Researcher: How does a small helical protein grip a site where greasy side chains, charges and exposed backbone lie side by side, mostly on loops? The target is the beta subunit of a C-deglycosylation enzyme from Micrococcales, and the design is a 72-residue minibinder.

Target sequence: MLETALREDALTAVPGGFELRLGLPWIRSMPLSSIAGLSVAVDGVGVEPGELSVMLGRRRVQPAALQAEPGWWFVQDRLVLEGQRKLSRGPHDVAVDLLLMVPYLQARPGSPLVLPFHLEARLGLDRVPVPSVSRDVA

Starting binder: GISLEELIEKVRKLREKFLELFEEEGLSLKEAYSVVKREIEREDSDDPVLKYIYIDAIKDFAEDVKFRAENQ

Modeller: The structures here are computed, so every effect on binding is a prediction, not a measurement. Initially, the binder's helix 1 lies against target Leu2, Trp26, Ile27 and Phe117. Helix 3 meets a more polar stretch, including target Arg28, Ser29, Gln76, Asp77 and Arg135. Each variant is made from and compared with the working design, the best binder so far.

Researcher: Is Leu4 to Phe with Phe61 to Met an improvement or a regression?

Modeller: A large predicted regression. Binder Leu4, in helix 1, rests against target Trp26 and Phe117, while binder Phe61, in helix 3, meets target Gln76. The variant cannot be placed reliably, so there are no new contacts to explain the loss.

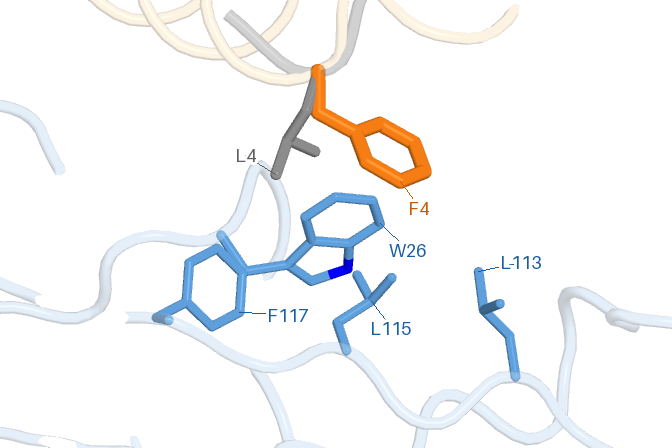
Leu4 to Phe, with the old side chain gray, the new one orange, and target Trp26, Leu115 and Phe117 blue. Here and below, any dashes link polar atoms that lie close in one sampled model; the discussion ignores those that don't recur across predictions.

Researcher: Does Ile53 to Lys with Asp60 to Asn strengthen binding?

Modeller: No, predicted binding gets much weaker. In helix 3, position 53 only grazes target Ile27 either way. Binder Asp60 forms a salt bridge with target Arg28 and hydrogen bonds to target Ser29's side chain and backbone. Neutral Asn keeps the backbone bond but loses the others. The charge probably matters, though Lys53 may contribute.

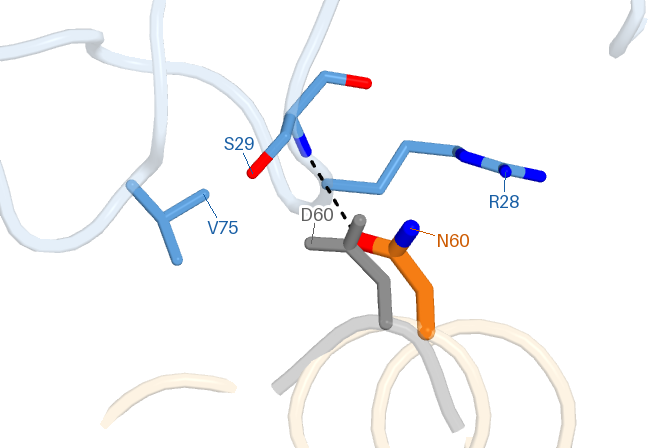
Asp60 to Asn beside target Arg28 and Ser29.

Researcher: Is the variant with Ile8 to Leu, Phe61 to Gln and Phe67 to Leu worse at binding?

Modeller: Yes, it is predicted to be far worse. The original side chains lie against target Ile27, Gln76 and Arg135 respectively, so packing changes on both helices at once. No trustworthy arrangement emerges to show which change matters.

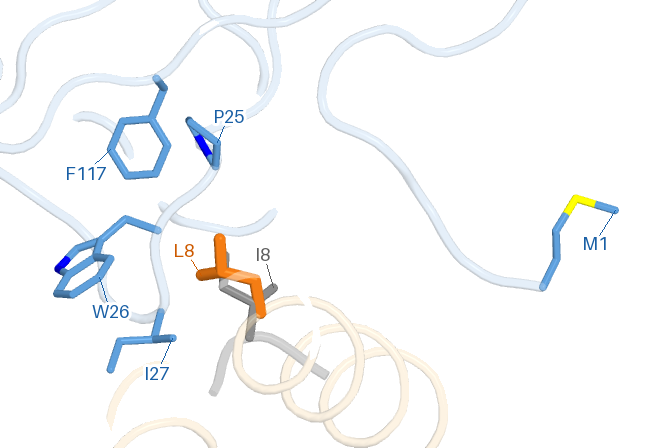
Ile8 to Leu near target Trp26 and Ile27.

Researcher: Would Asp56 to Met, Phe61 to Val and Arg68 to Tyr make it bind any differently?

Modeller: Yes, much more weakly in the prediction. Along helix 3, Asp56 pairs with target Arg28, while binder Arg68 pairs with target Asp77 and hydrogen bonds to the target backbone at Gln76 and Val133. Removing both charges while shrinking position 61 may leave too little grip, but the variant's placement is uncertain.

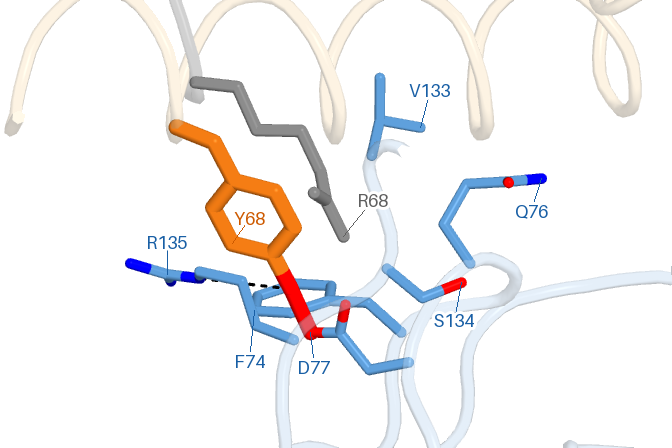
Arg68 to Tyr near target Gln76, Asp77 and Val133.

Researcher: How would you characterise Tyr52 to Asn, Asp64 to Ala and Arg68 to Lys?

Modeller: Impaired binding, as modelled. Position 52 loses a glancing contact with target Tyr104. Binder Ala64 gives up a hydrogen bond to target Gln76 and a salt bridge to target Arg135. Binder Lys68 still pairs with target Asp77 but lacks arginine's backbone bonds. Losing polar contacts with little in return may explain the decline.

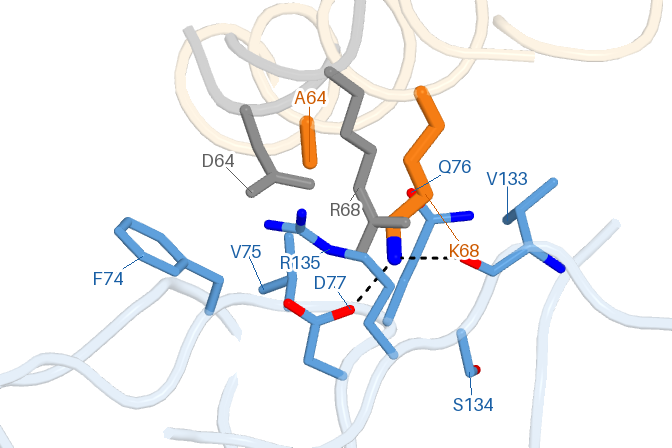
Arg68 to Lys and Asp64 to Ala near target Gln76, Asp77 and Arg135.

Researcher: Does the variant with Asp56 to Trp, Phe67 to Tyr and Arg68 to Gln retain less affinity?

Modeller: Yes, its computed affinity is lower. Binder Trp56 spreads over target Ile27, Arg28 and Tyr104, and the ring at 67 moves from target Arg135 to Phe74. Binder Gln68 hydrogen bonds to target Gln76 and Asp77. These contacts apparently fail to offset the losses, which include the salt bridges from 56 and 68.

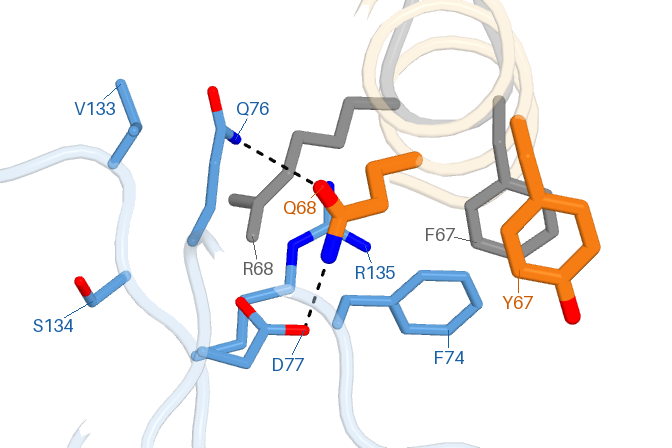
Arg68 to Gln and Phe67 to Tyr near target Phe74, Gln76 and Asp77.

Researcher: Do Glu16 to Val, Ala57 to Met and Phe67 to Tyr bring an improvement or a regression?

Modeller: A steep regression in predicted binding. Position 16, in helix 1, lets go of target Leu2, and binder Tyr67 again meets target Phe74. Binder Met57 reaches past target Ile27 to Arg28, against which binder Asp56 stops packing. The longer side chain may crowd this spot, though its effect is not isolated.

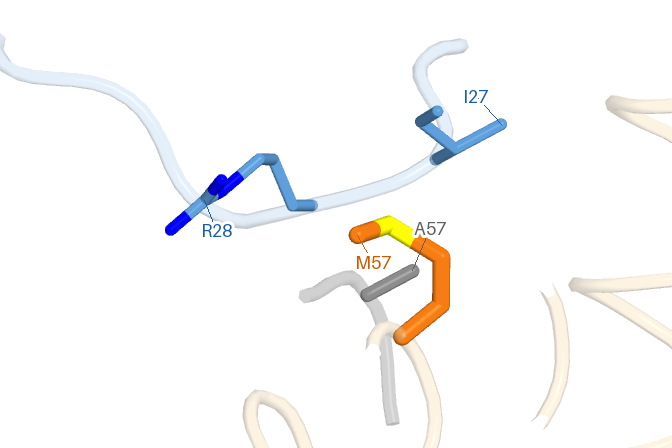
Ala57 to Met beside target Ile27 and Arg28.

Researcher: Does Arg12 to Val with Phe61 to Leu tighten binding?

Modeller: No, modelled binding weakens sharply. Position 12, in helix 1, trades target Leu2 for Thr4, and binder Leu61 only skims target Val75 and Gln76. Binder Arg15 also shifts its backbone hydrogen bond from target Ile27 to Trp26. The smaller side chains may seat the helices less well.

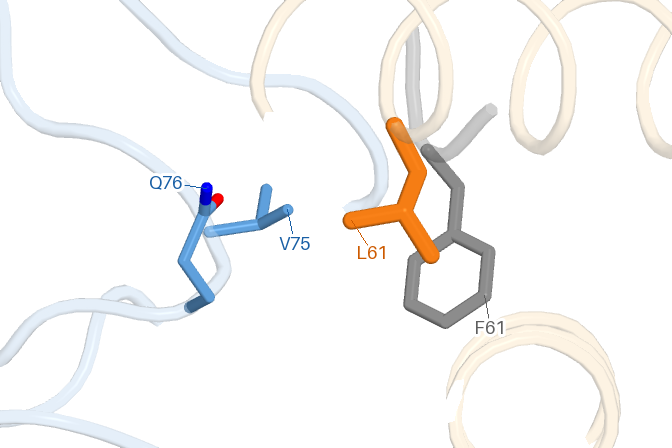
Phe61 to Leu beside target Val75 and Gln76.

Researcher: Is binding worse with Leu4 to Val, Phe61 to Leu and Arg68 to Leu?

Modeller: Yes, far worse by prediction. Binder Val4 hardly reaches target Trp26 and loses target Phe117. Binder Leu68 touches target Gln76, but its side chain cannot make arginine's polar bonds. Here binder Leu61 does settle against target Val75 and Gln76, so poor contact at 61 cannot explain both leucine variants.

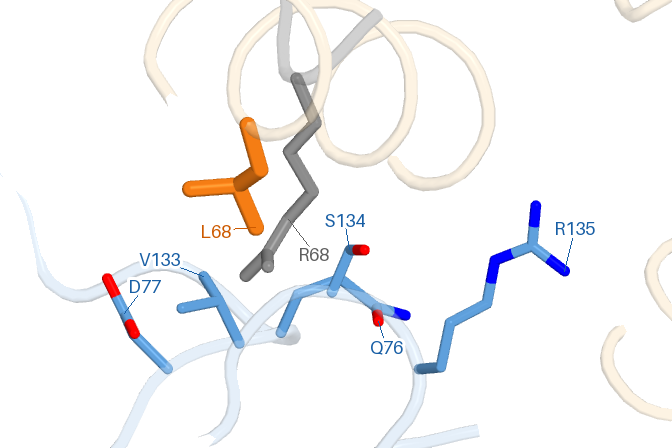
Arg68 to Leu near target Gln76, Asp77 and Arg135.

Researcher: Would Asp64 to Asn, Val65 to Tyr and Arg68 to Asn change how it binds?

Modeller: Yes, it is expected to bind more strongly, and this becomes the working design. Binder Tyr65 lies against target Gln76, which valine only brushed. Binder Asn64 meets target Phe74, and binder Asn68 just reaches target Val133. Elsewhere, binder Leu19 gains target Leu2, binder Phe61 gains target Val75, and binder Lys66's backbone bonds to target Gln76.

The salt bridges from 64 and 68 vanish, but so does a positive charge beside target Arg135. Better packing and less repulsion plausibly outweigh the losses, though no single edit can be credited.

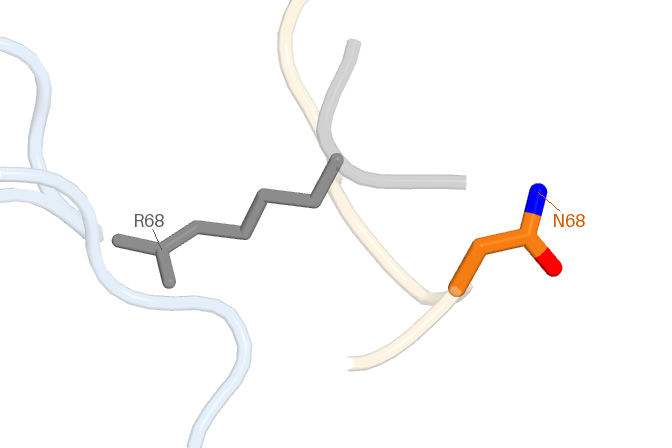
Arg68 to Asn, with the old binder superimposed on the new pose.

Researcher: Does Ile8 to Asn with Ile53 to Trp leave less affinity than this new working design has?

Modeller: Yes, much less is predicted. Binder Ile8 nestles against target Trp26 and Ile27, whereas polar Asn makes only faint contact. Position 53 meets target Leu105 either way, so lost hydrophobic packing at 8 seems the likelier cause.

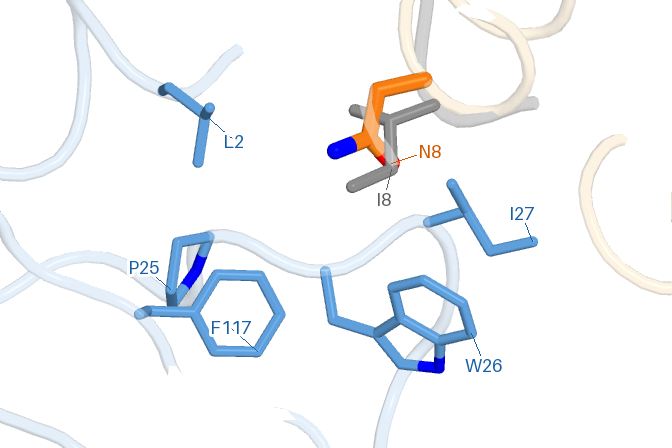
Ile8 to Asn near target Pro25, Trp26 and Ile27.

Researcher: Are Leu4 to Glu, Ala57 to Val and Glu70 to Gln a step forward or back?

Modeller: A long step back in computed binding. Binder Glu4 keeps target Leu115 but loses target Trp26. Binder Val57 adds target Tyr104, while binder Phe61 loses target Gln76. Position 70, late in helix 3, drops a faint contact with target Pro131. A charge on a greasy patch and extra bulk at 57 are both plausible costs.

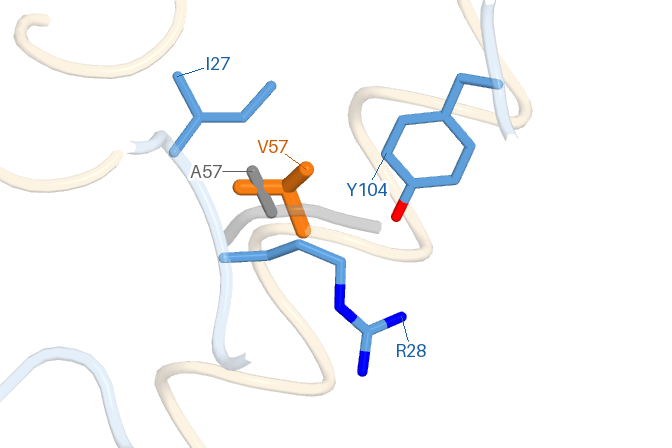
Ala57 to Val near target Ile27, Arg28 and Tyr104.

Researcher: Do Ile8 to Val, Asp56 to Gln and Glu70 to Thr strengthen binding?

Modeller: No, predicted binding falls steeply. Binder Val8 holds target Ile27 but loses target Trp26, and binder Thr70 has no lasting contact. Target Arg28 loses its salt bridge with position 56 and also that with the binder's unedited Asp60. Thinner packing and lost charge pairing may both contribute.

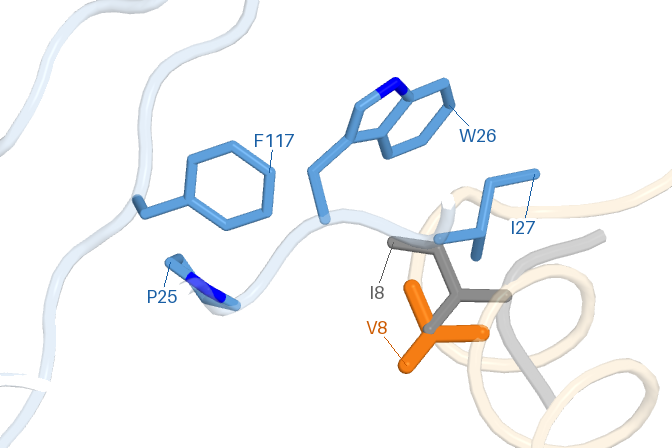
Ile8 to Val beside target Trp26 and Ile27.

Researcher: Is the variant with Glu23 to Lys and Ile53 to Thr a poorer binder?

Modeller: No, it is predicted to be about equivalent, and the working design stays as it is. Position 23, in helix 1, loses a marginal contact with target Met1, and binder Thr53 loosens the packing against target Leu105. Binder Leu19 also leaves target Leu2. These contacts appear to carry little weight.

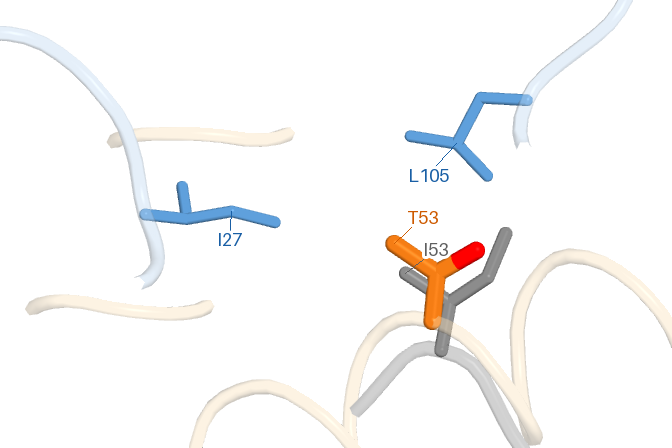
Ile53 to Thr near target Ile27 and Leu105.

Researcher: Would Leu4 to Trp with Arg15 to Trp bind any differently?

Modeller: Yes, far more weakly as modelled. Binder Trp4 keeps target Trp26 and Leu115 and adds Leu113. In helix 1, Trp15 still touches target Ile27 and Val75, but loses target Leu2 and arginine's hydrogen bond to the backbone of target Ile27. Bulk seems a poor substitute for that bond, although either tryptophan could be responsible.

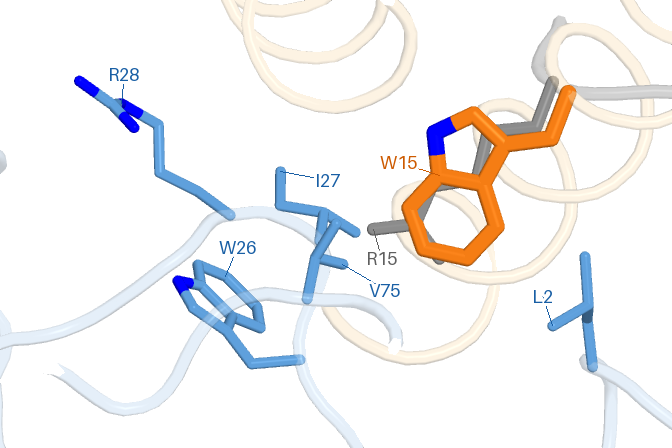
Arg15 to Trp near target Leu2, Ile27 and Val75.

Researcher: What is the outcome of Ala57 to Leu, Asp60 to Leu and Glu70 to Leu?

Modeller: Severely impaired binding is predicted. Leucine cannot reproduce binder Asp60's polar bonds to target Arg28 and Ser29, and at 57 it adds bulk beside target Ile27. Those are inferred causes, since the variant has no dependable bound structure.

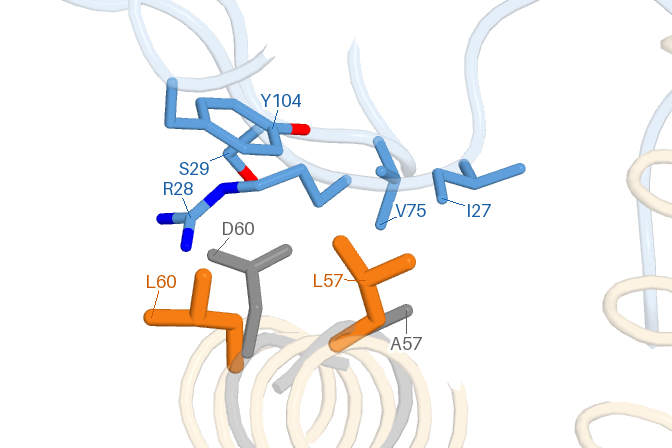
Asp60 to Leu and Ala57 to Leu, overlaid on the earlier design's pose near target Ile27, Arg28 and Ser29.

Researcher: Does Ala69 to Leu with Glu70 to Tyr retain less affinity?

Modeller: No, it holds more predicted affinity, and both edits join the working design. Near the end of helix 3, Leu69 reaches target Val133, where alanine had no stable contact. Binder Tyr70 finds no lasting partner. Binder Tyr65 also gains target Val133, binder Asn64 meets target Gln76, and binder Asn68 hydrogen bonds to target Asp77.

Hydrophobic cover for target Val133 may explain the gain, even as binder Leu4 and Leu7 leave target Trp26, but the two edits are not separated.

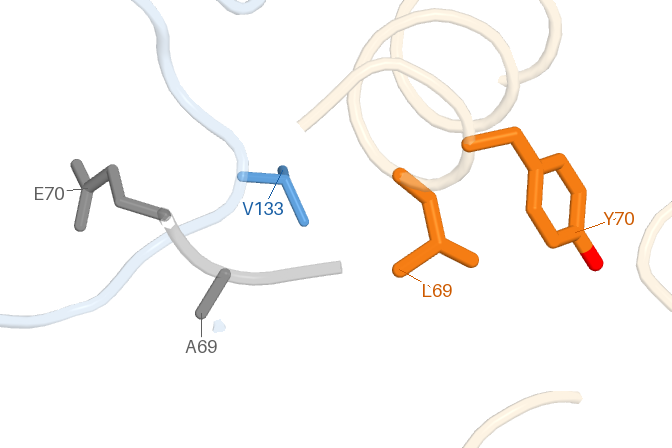
Glu70 to Tyr and Ala69 to Leu near target Val133, with the old binder superimposed on the new pose.

Researcher: Are Arg15 to Leu, Asp60 to Phe and Gln72 to Met an improvement or a regression?

Modeller: A large predicted regression. Binder Arg15 now bonds to the backbone of target Trp26 and Ile27, and binder Asp60 holds target Arg28 and Ser29. Nonpolar replacements cannot supply those bonds. The binder's terminal Gln72 only brushes target Val133 and Arg135, so it is a less likely cause, but the variant cannot be positioned with confidence.

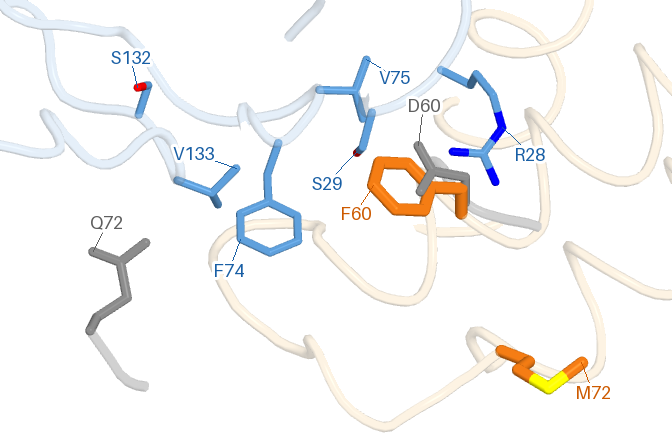
Asp60 to Phe and Gln72 to Met, overlaid on the earlier design's pose near target Arg28, Ser29 and Val133.

Researcher: Which design comes out best overall?

Modeller: The one carrying Asp64 to Asn, Val65 to Tyr, Arg68 to Asn, Ala69 to Leu and Glu70 to Tyr. It is predicted to bind far better than the start, with a confidently modelled interface.

Final binder: GISLEELIEKVRKLREKFLELFEEEGLSLKEAYSVVKREIEREDSDDPVLKYIYIDAIKDFAENYKFNLYNQ

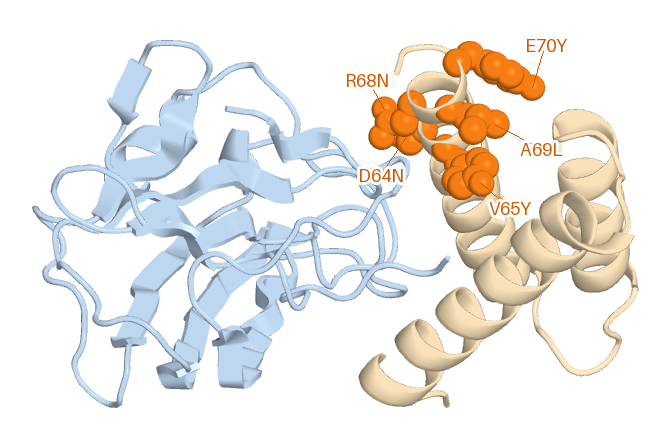
The final complex, with the target pale blue, the binder pale orange and side chains that differ from the start as orange spheres.

Researcher: What does this target want from a binder?

Modeller: The edits come in groups, so each preference is an inference. On helix 1, the predictions favor aliphatic side chains, Leu4, Leu7, Ile8 and Val11, over target Trp26, Ile27 and Leu115, with binder Arg15 donating hydrogen bonds to the target backbone.

On helix 3, they favor acidic Asp56 and Asp60 around target Arg28, the latter acid also bonding to target Ser29. They favor a small residue at 57 and Phe at 61, against target Val75 and Gln76. Further along, neutral Asn64 and Asn68 on the binder supply hydrogen bonds, while its Tyr65 and Leu69 cover target Gln76 and Val133. Binder positions 23 and 53 look more tolerant.

The predictions argue against polar or shorter residues at 4 and 8, bulk at 57, replacing Arg15 or Phe61, and removing either acid facing target Arg28. The salt bridges at 64 and 68 appear expendable when new packing comes with the change.